The target was a DUF3846 domain-containing protein from Hyphomicrobiales.

Target sequence: MMPGTMIFIDTDGHRDERTLKAAPKLEELQKMVGGYIQLVPLFSRVAHSSGMQKCVVLCNEDGKNLNMPLNREATRLWQLSAGKAPIQDVLVGPIVILFGDPSFMEAL

Starting nanobody, numbered sequentially along the chain: QVQLVESGGGLVQPRGSLRLSCAASGFSNNALYMSWYRQAPGKEREMVSTIYIRSGSTNYSDSVKGRFTISRDNAKNTVYLHMNSLKPEDTAVYYCNARYLGHEPWGQGTQVTVSS

Predicted structure:
Amino acid sequence: MMPGTMIFIDTDGHRDERTLKAAPKLEELQKMVGGYIQLVPLFSRVAHSSGMQKCVVLCNEDGKNLNMPLNREATRLWQLSAGKAPIQDVLVGPIVILFGDPSFMEAL
Amino acid sequence: QVQLVESGGGLVQPRGSLRLSCAASGFSNNALYMSWYRQAPGKEREMVSTIYIRSGSTNYSDSVKGRFTISRDNAKNTVYLHMNSLKPEDTAVYYCNARYLGHEPWGQGTQVTVSS
Repeated sequence: MMPGTMIFIDTDGHRDERTLKAAPKLEELQKMVGGYIQLVPLFSRVAHSSGMQKCVVLCNEDGKNLNMPLNREATRLWQLSAGKAPIQDVLVGPIVILFGDPSFMEAL
Repeated sequence: QVQLVESGGGLVQPRGSLRLSCAASGFSNNALYMSWYRQAPGKEREMVSTIYIRSGSTNYSDSVKGRFTISRDNAKNTVYLHMNSLKPEDTAVYYCNARYLGHEPWGQGTQVTVSS
């Protein structure tokens, strides 16, 4: 079994990390972000206690239209992942970070 | 793992028509979007058309607008590329691509040749 990691970061500073044995279903991810999912561009790496991880990051595709609050921590992490080019945008609402072995990622 | 299989390529005369198919099989999650790309000899692979699975929104490169139509089967991860008014410059290997949450598989490609 190839495990994966899911990190949830909410706008109020709440953070939750889970080790997963199987890829989560799309419905679960939609509930976590509060709507339909958008992949966050240029957010492909995250620092973790297990090292730098190649990841995908999900947010609510309608978050700004829904006036969701700024997610300061997610926005900071996004800028760090983008490296030298500053991100000229912000993330709003809760986000989900997913990473894991190739078999986990291929099941997403 | 997801597998993409293209079909429908072949030899066609100018101003002819052709329909390509791309079937996705494997895991139960749907792709976020599926695309057709093409690569002519000696050129870079280029995007042709994309369809977003949930919304049905479509995009086309300028070189194919008005001539090609991307569509999908609502019941499954299968997309089609309807190519009309074909020109010799459309000659290329056509590749199917899909974006899943954690990976982005490619098909093996299908050859389209538009003879002069």

All structures and binding effects described here came from computation rather than experiment.

The first variant carried F27T, S28I, L101F and G102P. Binder Phe27 and Ser28 had no stable contacts, Leu101 lay against target Leu26, Leu58 and Leu108 and shared a backbone hydrogen bond with Leu108, and Gly102 grazed Val56, Met105 and Leu108. The result was a large predicted loss, with no reliable binding arrangement. Phenylalanine may have crowded the site, and proline removes a backbone hydrogen-bond donor, but neither edit was isolated.

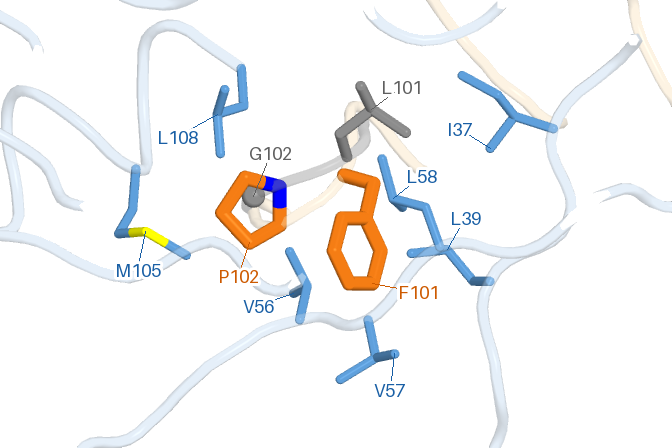
L101F and G102P overlaid on the earlier pose near target Val56, Leu58 and Leu108, with old side chains gray, new ones orange and target residues blue. Only one of the repeated predictions is pictured each time, with dashes for its possible hydrogen bonds; the text goes by what most predictions agree on, which may be fewer bonds.

S28P, L32R, R99S and G102N were then applied to the starting design. Besides Ser28 and Gly102, they replaced Leu32 and Arg99, which both rested on target Leu39. This variant was a poorer predicted binder and could not be placed with confidence. Introducing a charge and a short polar side chain beside that leucine probably reduced hydrophobic contact.

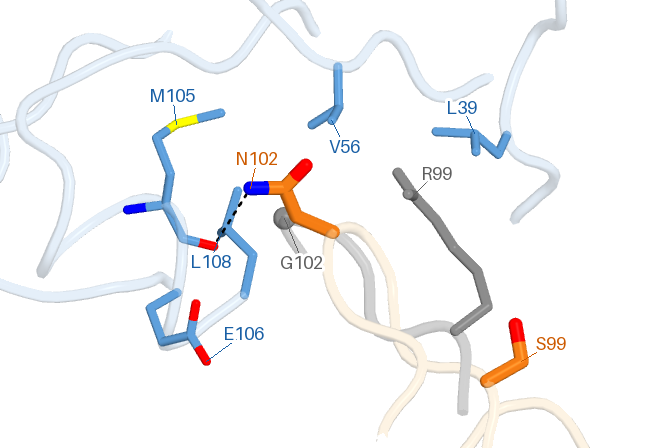
G102N and R99S beside target Leu39, Met105 and Leu108.

R54Q and G102A replaced the lightly engaged Gly102 in CDR3 and Arg54 in CDR2, which lay on target Tyr36 and formed a salt bridge with Glu61. The modelled interface improved greatly, and this became the working design. Gln54 hydrogen-bonded to target Gln30, made backbone hydrogen bonds with Tyr36 and Ile37, and packed against both of the latter. Ala102 met target Leu108 through packing and a backbone hydrogen bond. Elsewhere, binder Leu32 reached Ile37, Ser55 reached Tyr36, and His103 bonded to the Met105 backbone. Glutamine's amide both donates and accepts hydrogen bonds, which may suit this strand edge, although the credit could not be divided between the edits.

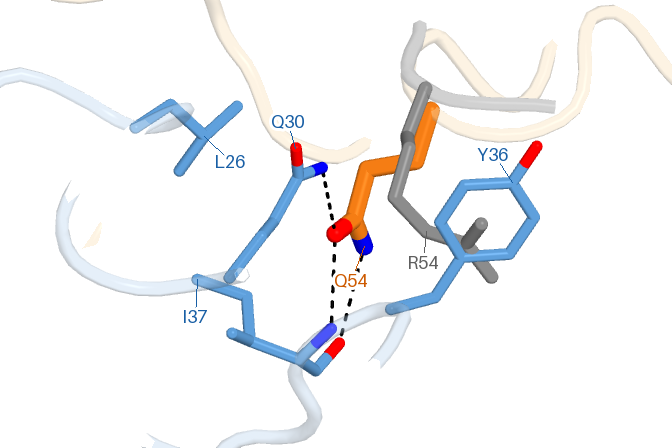
R54Q among target Gln30, Tyr36 and Ile37, with the earlier binder overlaid on the new pose.

The next variant combined N29E, A31I, Q54R and Y100K. Asn29 had bonded to the backbone of target Pro24 and Leu26 and lain against Lys25, Gln54 held its polar network, and Ala31 and Tyr100 were marginal. It was far inferior by the score. Glu29 only brushed Lys25, while Arg54 touched Leu26 and Tyr36 without any of glutamine's hydrogen bonds. Their loss was a likely cause.

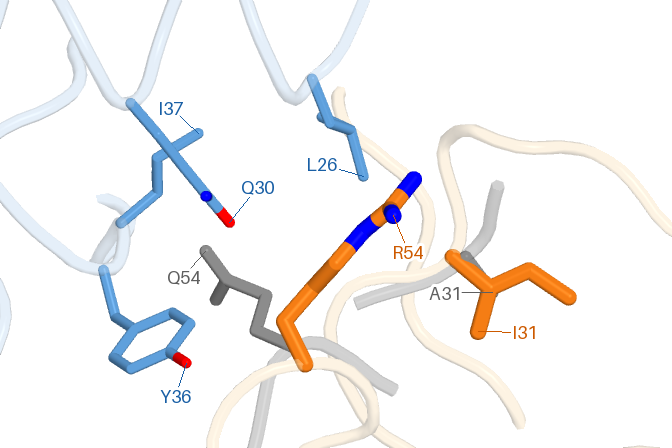
Q54R and A31I near target Leu26, Gln30, Tyr36 and Ile37.

N30I, Y52K and Y100K altered peripheral residues: Asn30 skimmed target Leu26, Tyr52 had no lasting partner, and Tyr100 skimmed Leu39 and Leu108. Predicted binding was essentially unchanged, and the edits were not retained. Ile30 packed against Lys25 and Leu26, Lys52 approached Glu61, and Lys100 lay on Leu108. Binder Asn29 lost its contacts, perhaps cancelling these additions.

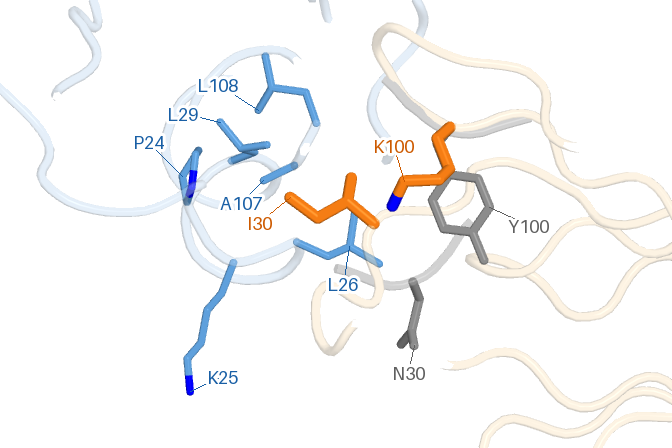
N30I and Y100K with target Lys25, Leu26 and Leu108.

F27L, L32F and L101P addressed hydrophobic contacts. Phe27 had rested on target Leu108, Leu32 on Leu26, Ile37 and Leu39, and Leu101 on Leu58 and Leu108. The modelled interface deteriorated sharply. Leu27 only grazed Ala107, Phe32 exchanged Leu26 for Leu58, Pro101 no longer reached Leu58, and binder Arg99 left Leu39. The patch appeared to depend on side-chain shape as well as hydrophobicity.

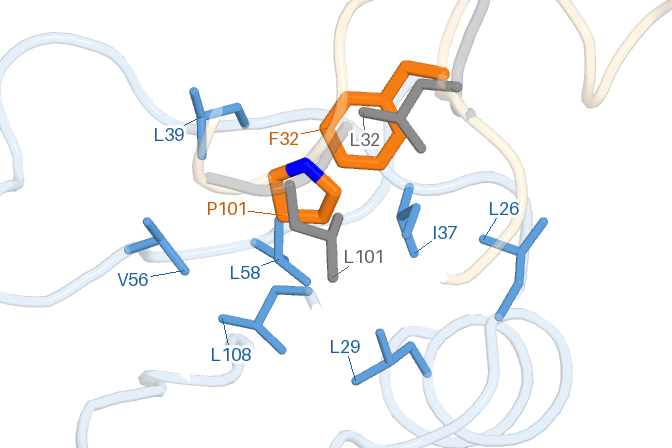
L101P and L32F among target Ile37, Leu39, Leu58 and Leu108.

In the variant with S28D, S55T and Y100W, only the old Ser55 had a firm contact, with target Tyr36. There was no clear predicted gain or loss, so the working design stood. Thr55 kept Tyr36, Asp28 found no partner, and Trp100 remained marginal. These sites probably had room for such changes.

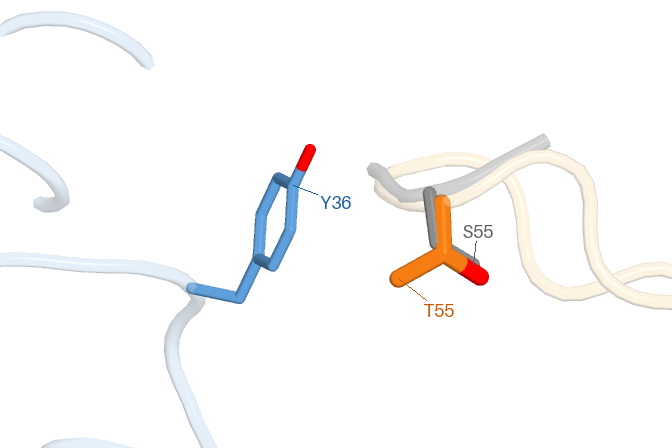
S55T against target Tyr36.

Q54T, S55I and L101V placed beta-branched residues at the Gln54 network, the Ser55 contact with target Tyr36, and the Leu101 contact with Leu58 and Leu108. A much poorer predicted binder resulted, and its position was uncertain. Threonine and valine are shorter than the residues they replaced and may have failed to reach the same partners.

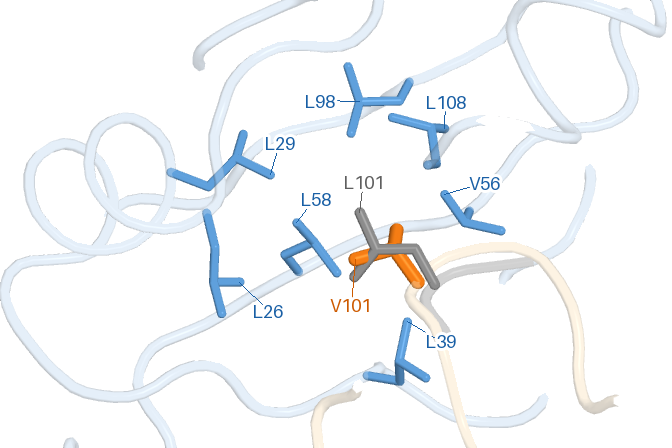
L101V near target Val56, Leu58 and Leu108.

N29F, L32R and R99M replaced Asn29, bonded to the target backbone at Pro24 and Leu26, along with Leu32 and Arg99, which shared target Leu39. The predicted loss was large, and no dependable pose emerged. As in the earlier L32R variant, a charge in a hydrophobic patch was a plausible cause, though other edits accompanied it both times.

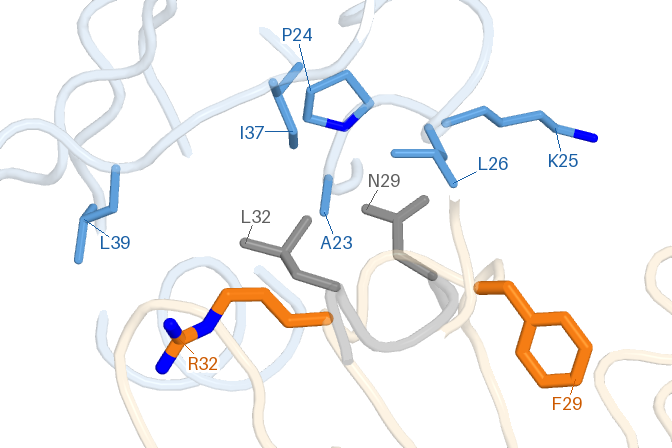
N29F and L32R with target Lys25, Leu26, Ile37 and Leu39.

F27Y and L32Q added polarity where Phe27 met target Leu108 and Leu32 met Leu26, Ile37 and Leu39. The pair was inferior by the score. Tyr27 moved to Ala107, Gln32 retained only Ile37, and binder Asn30 took over the backbone bonds of Asn29. Reduced coverage of the target's leucines probably contributed.

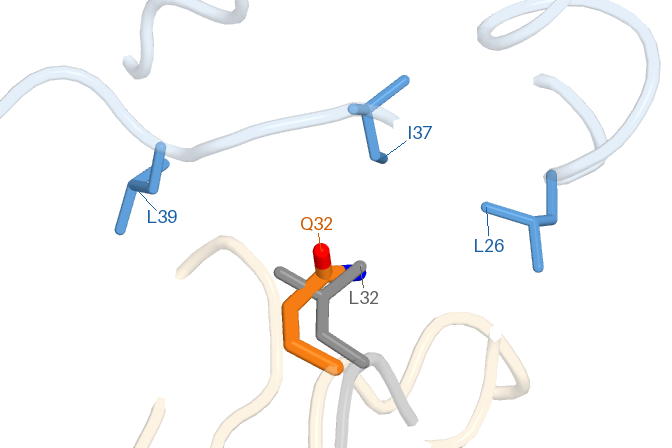
L32Q beside target Leu26, Ile37 and Leu39.

S28I, R99N, Y100M and H103F came next. Ser28 and Tyr100 were peripheral, Arg99 lay on target Leu39, and His103 rested on Glu106 and bonded to the backbone of Met105 and Glu106. The modelled interface deteriorated markedly. Met100 packed against Leu108, but Asn99 lost Leu39, Phe103 barely met the target, and binder Asn29 disengaged. Phenylalanine lacks histidine's hydrogen-bonding nitrogens and asparagine lacks arginine's reach, so either change could have mattered.

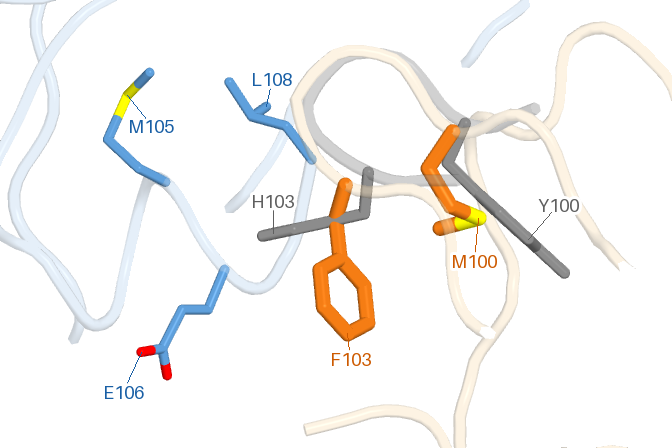
H103F and Y100M near target Met105, Glu106 and Leu108.

N30Y and Q54R replaced Asn30, at the edge of target Leu26, and Gln54, bonded to target Gln30, Tyr36 and Ile37. This was a far poorer predicted binder, without a credible pose. Restoring Arg54 had again accompanied a large loss despite the presence of Ala102, strengthening the inference that glutamine mattered.

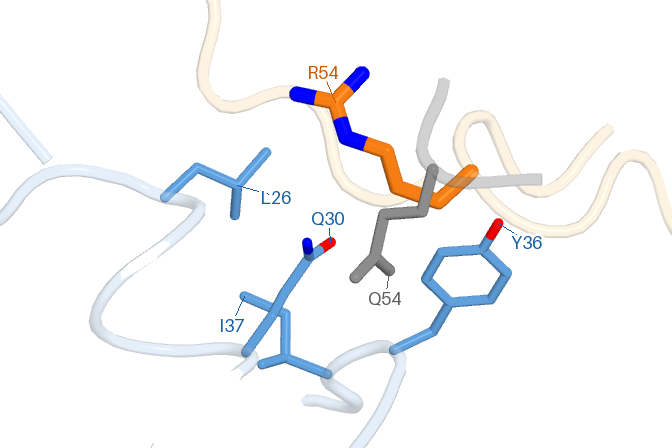
Q54R with target Gln30, Tyr36 and Ile37.

N30I and Y52K were tested again, now with S57K. Of the old residues, only Asn30 touched the target, lightly at Leu26. The outcome was a predicted gain, and the variant became the working design. Ile30 packed against target Lys25 and Leu26, and Lys52 formed a salt bridge with Glu61. Binder Gln1 also made a backbone hydrogen bond with Glu106, while Asn29 left Lys25 and Leu26. Hydrophobic cover and charge pairing probably helped. Lys57 had no stable partner, however, so the contacts did not fully explain the difference from the neutral Y100K combination.

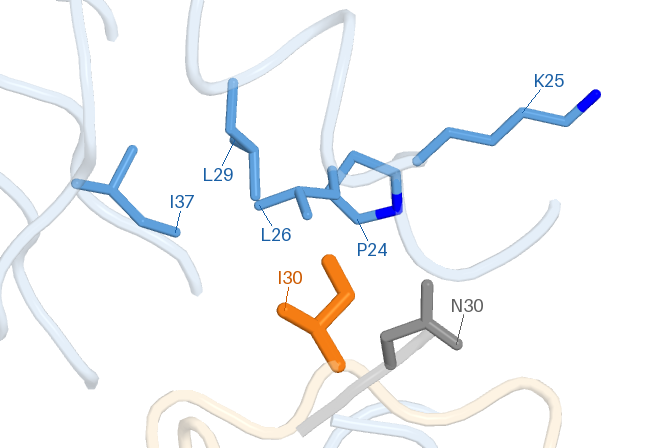
N30I among target Pro24, Lys25 and Leu26.

S28A, N29E, A31I and I53L followed. Asn29 by now bonded to the backbone of target Glu106 and Ala107, and the other replaced residues had no steady contacts. The variant was superior by the score and was carried forward. Ala28 rested on target Ala107 and Glu29 formed a salt bridge with Lys25, the likeliest sources of the gain, since Ile31 and Leu53 remained unengaged. N29E and A31I had earlier appeared in a large loss, which pointed further toward the accompanying Q54R as its cause.

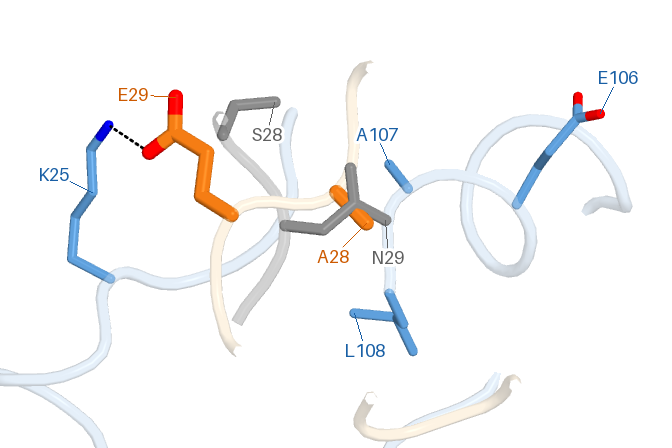
N29E and S28A with target Lys25, Glu106 and Ala107.

A28G, I30W, S55V and R99Q changed residues lying on target Ala107, Leu26, Tyr36 and Leu39, respectively. A large predicted loss followed. Val55 and Gln99 kept their partners, but Gly28 lost contact and Trp30 moved from Leu26 to Ala23, Pro24 and Lys25. Binder Gln54 lost its backbone bond with Tyr36, and His103 its bond with Glu106. The bulky tryptophan may have shifted the binder enough to disturb these distant bonds.

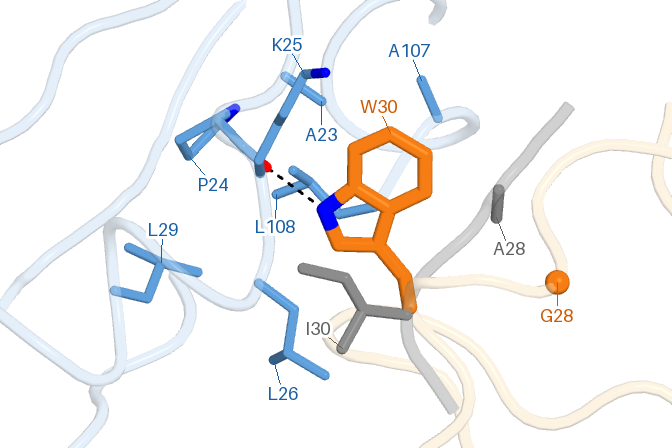
I30W and A28G near target Pro24, Lys25, Leu26 and Ala107.

A28L, E29Y and Q54F enlarged Ala28 on target Ala107, Glu29 paired with Lys25, and Gln54 at the strand edge. The variant was greatly inferior by the score. Leu28 had no contact, Tyr29 traded the salt bridge for contacts around Pro24 and Leu108, and Phe54 lay on Leu26 and Tyr36 without hydrogen bonds. Binder Lys52 also lost Glu61. New interactions of Ser55 with target Glu61 and Lys57 with Asp62 apparently could not compensate.

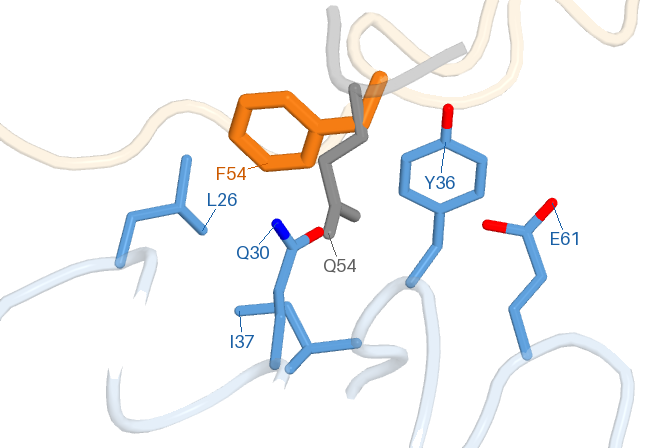
Q54F among target Leu26, Gln30, Tyr36 and Ile37.

L32Y, Q54Y and A102W introduced aromatic rings in place of Leu32 on target Ile37 and Leu39, the hydrogen-bonded Gln54, and Ala102 against Leu108. The modelled interface deteriorated severely, leaving no trustworthy arrangement. Crowding at these closely fitted sites and loss of the glutamine amide were both plausible causes.

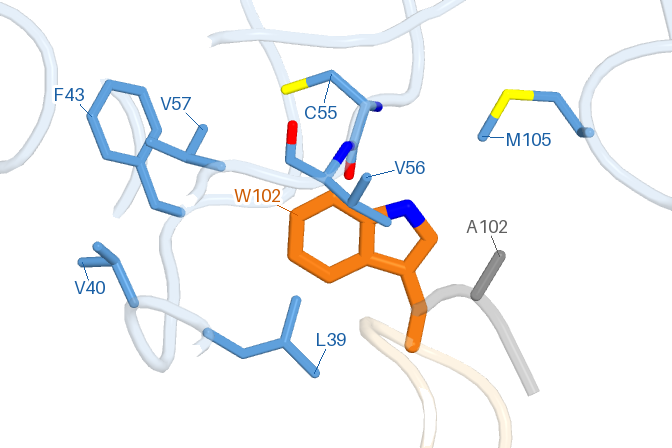
A102W overlaid on the earlier pose near target Leu39, Val56 and Met105.

I30Y, K52R and Q54R replaced Ile30 on target Leu26, Lys52 paired with Glu61, and Gln54 with its bonds to Gln30, Tyr36 and Ile37. The result was a much poorer predicted binder whose placement was unresolved. K52R preserved the charge, making the other edits likelier causes, particularly as Tyr30 and Arg54 had already appeared together in a large loss.

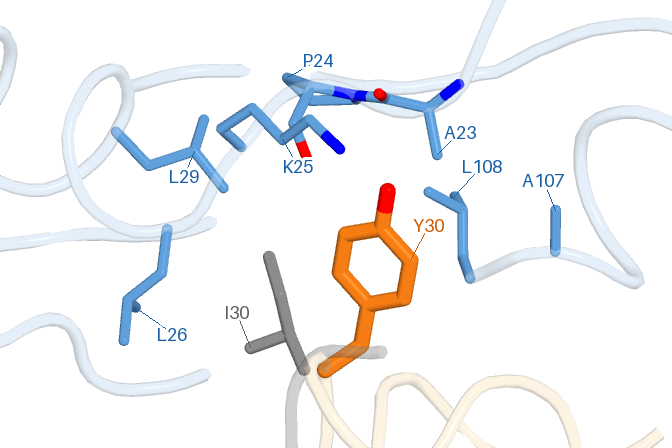
I30Y overlaid on the earlier pose beside target Pro24, Lys25 and Leu26.

The best design overall carried S28A, N29E, N30I, A31I, Y52K, I53L, R54Q, S57K and G102A. It was a far better predicted binder than the starting nanobody, and its interface was modelled with confidence.

Final sequence: QVQLVESGGGLVQPRGSLRLSCAASGFAEIILYMSWYRQAPGKEREMVSTIKLQSGKTNYSDSVKGRFTISRDNAKNTVYLHMNSLKPEDTAVYYCNARYLAHEPWGQGTQVTVSS

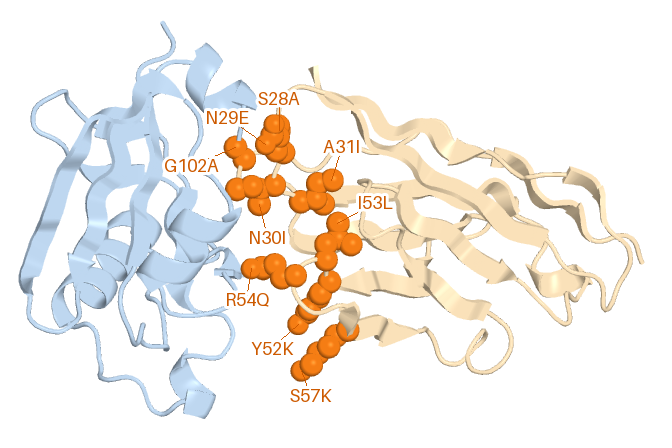
The whole final complex, with the target pale blue, the binder pale orange and side chains differing from the start as orange spheres.

For this target, the predictions favored aliphatic packing bordered by specific polar contacts. Binder position 54 had the strongest support: every variant that replaced the glutamine bonded to target Gln30, Tyr36 and Ile37 brought a large predicted loss. Leucine was preferred at 32, against target Ile37 and Leu39, and at 101, against Leu58 and Leu108. Ile30 covered target Leu26, and the long Arg99 side chain reached Leu39. At the target's C-terminus, the models favored small alanines at 28 and 102 and a hydrogen-bonding histidine at 103. Around the rim they favored complementary charges, Glu29 for target Lys25 and Lys52 for Glu61, with a small residue at 55 against Tyr36.

The predictions argued against polar or charged residues at 32, aromatic rings at 30, 32, 54, 101 or 102, proline at 101 or 102, and shorter side chains at 99 or 101. Because edits were always combined, these preferences were inferences from recurring patterns and modelled contacts.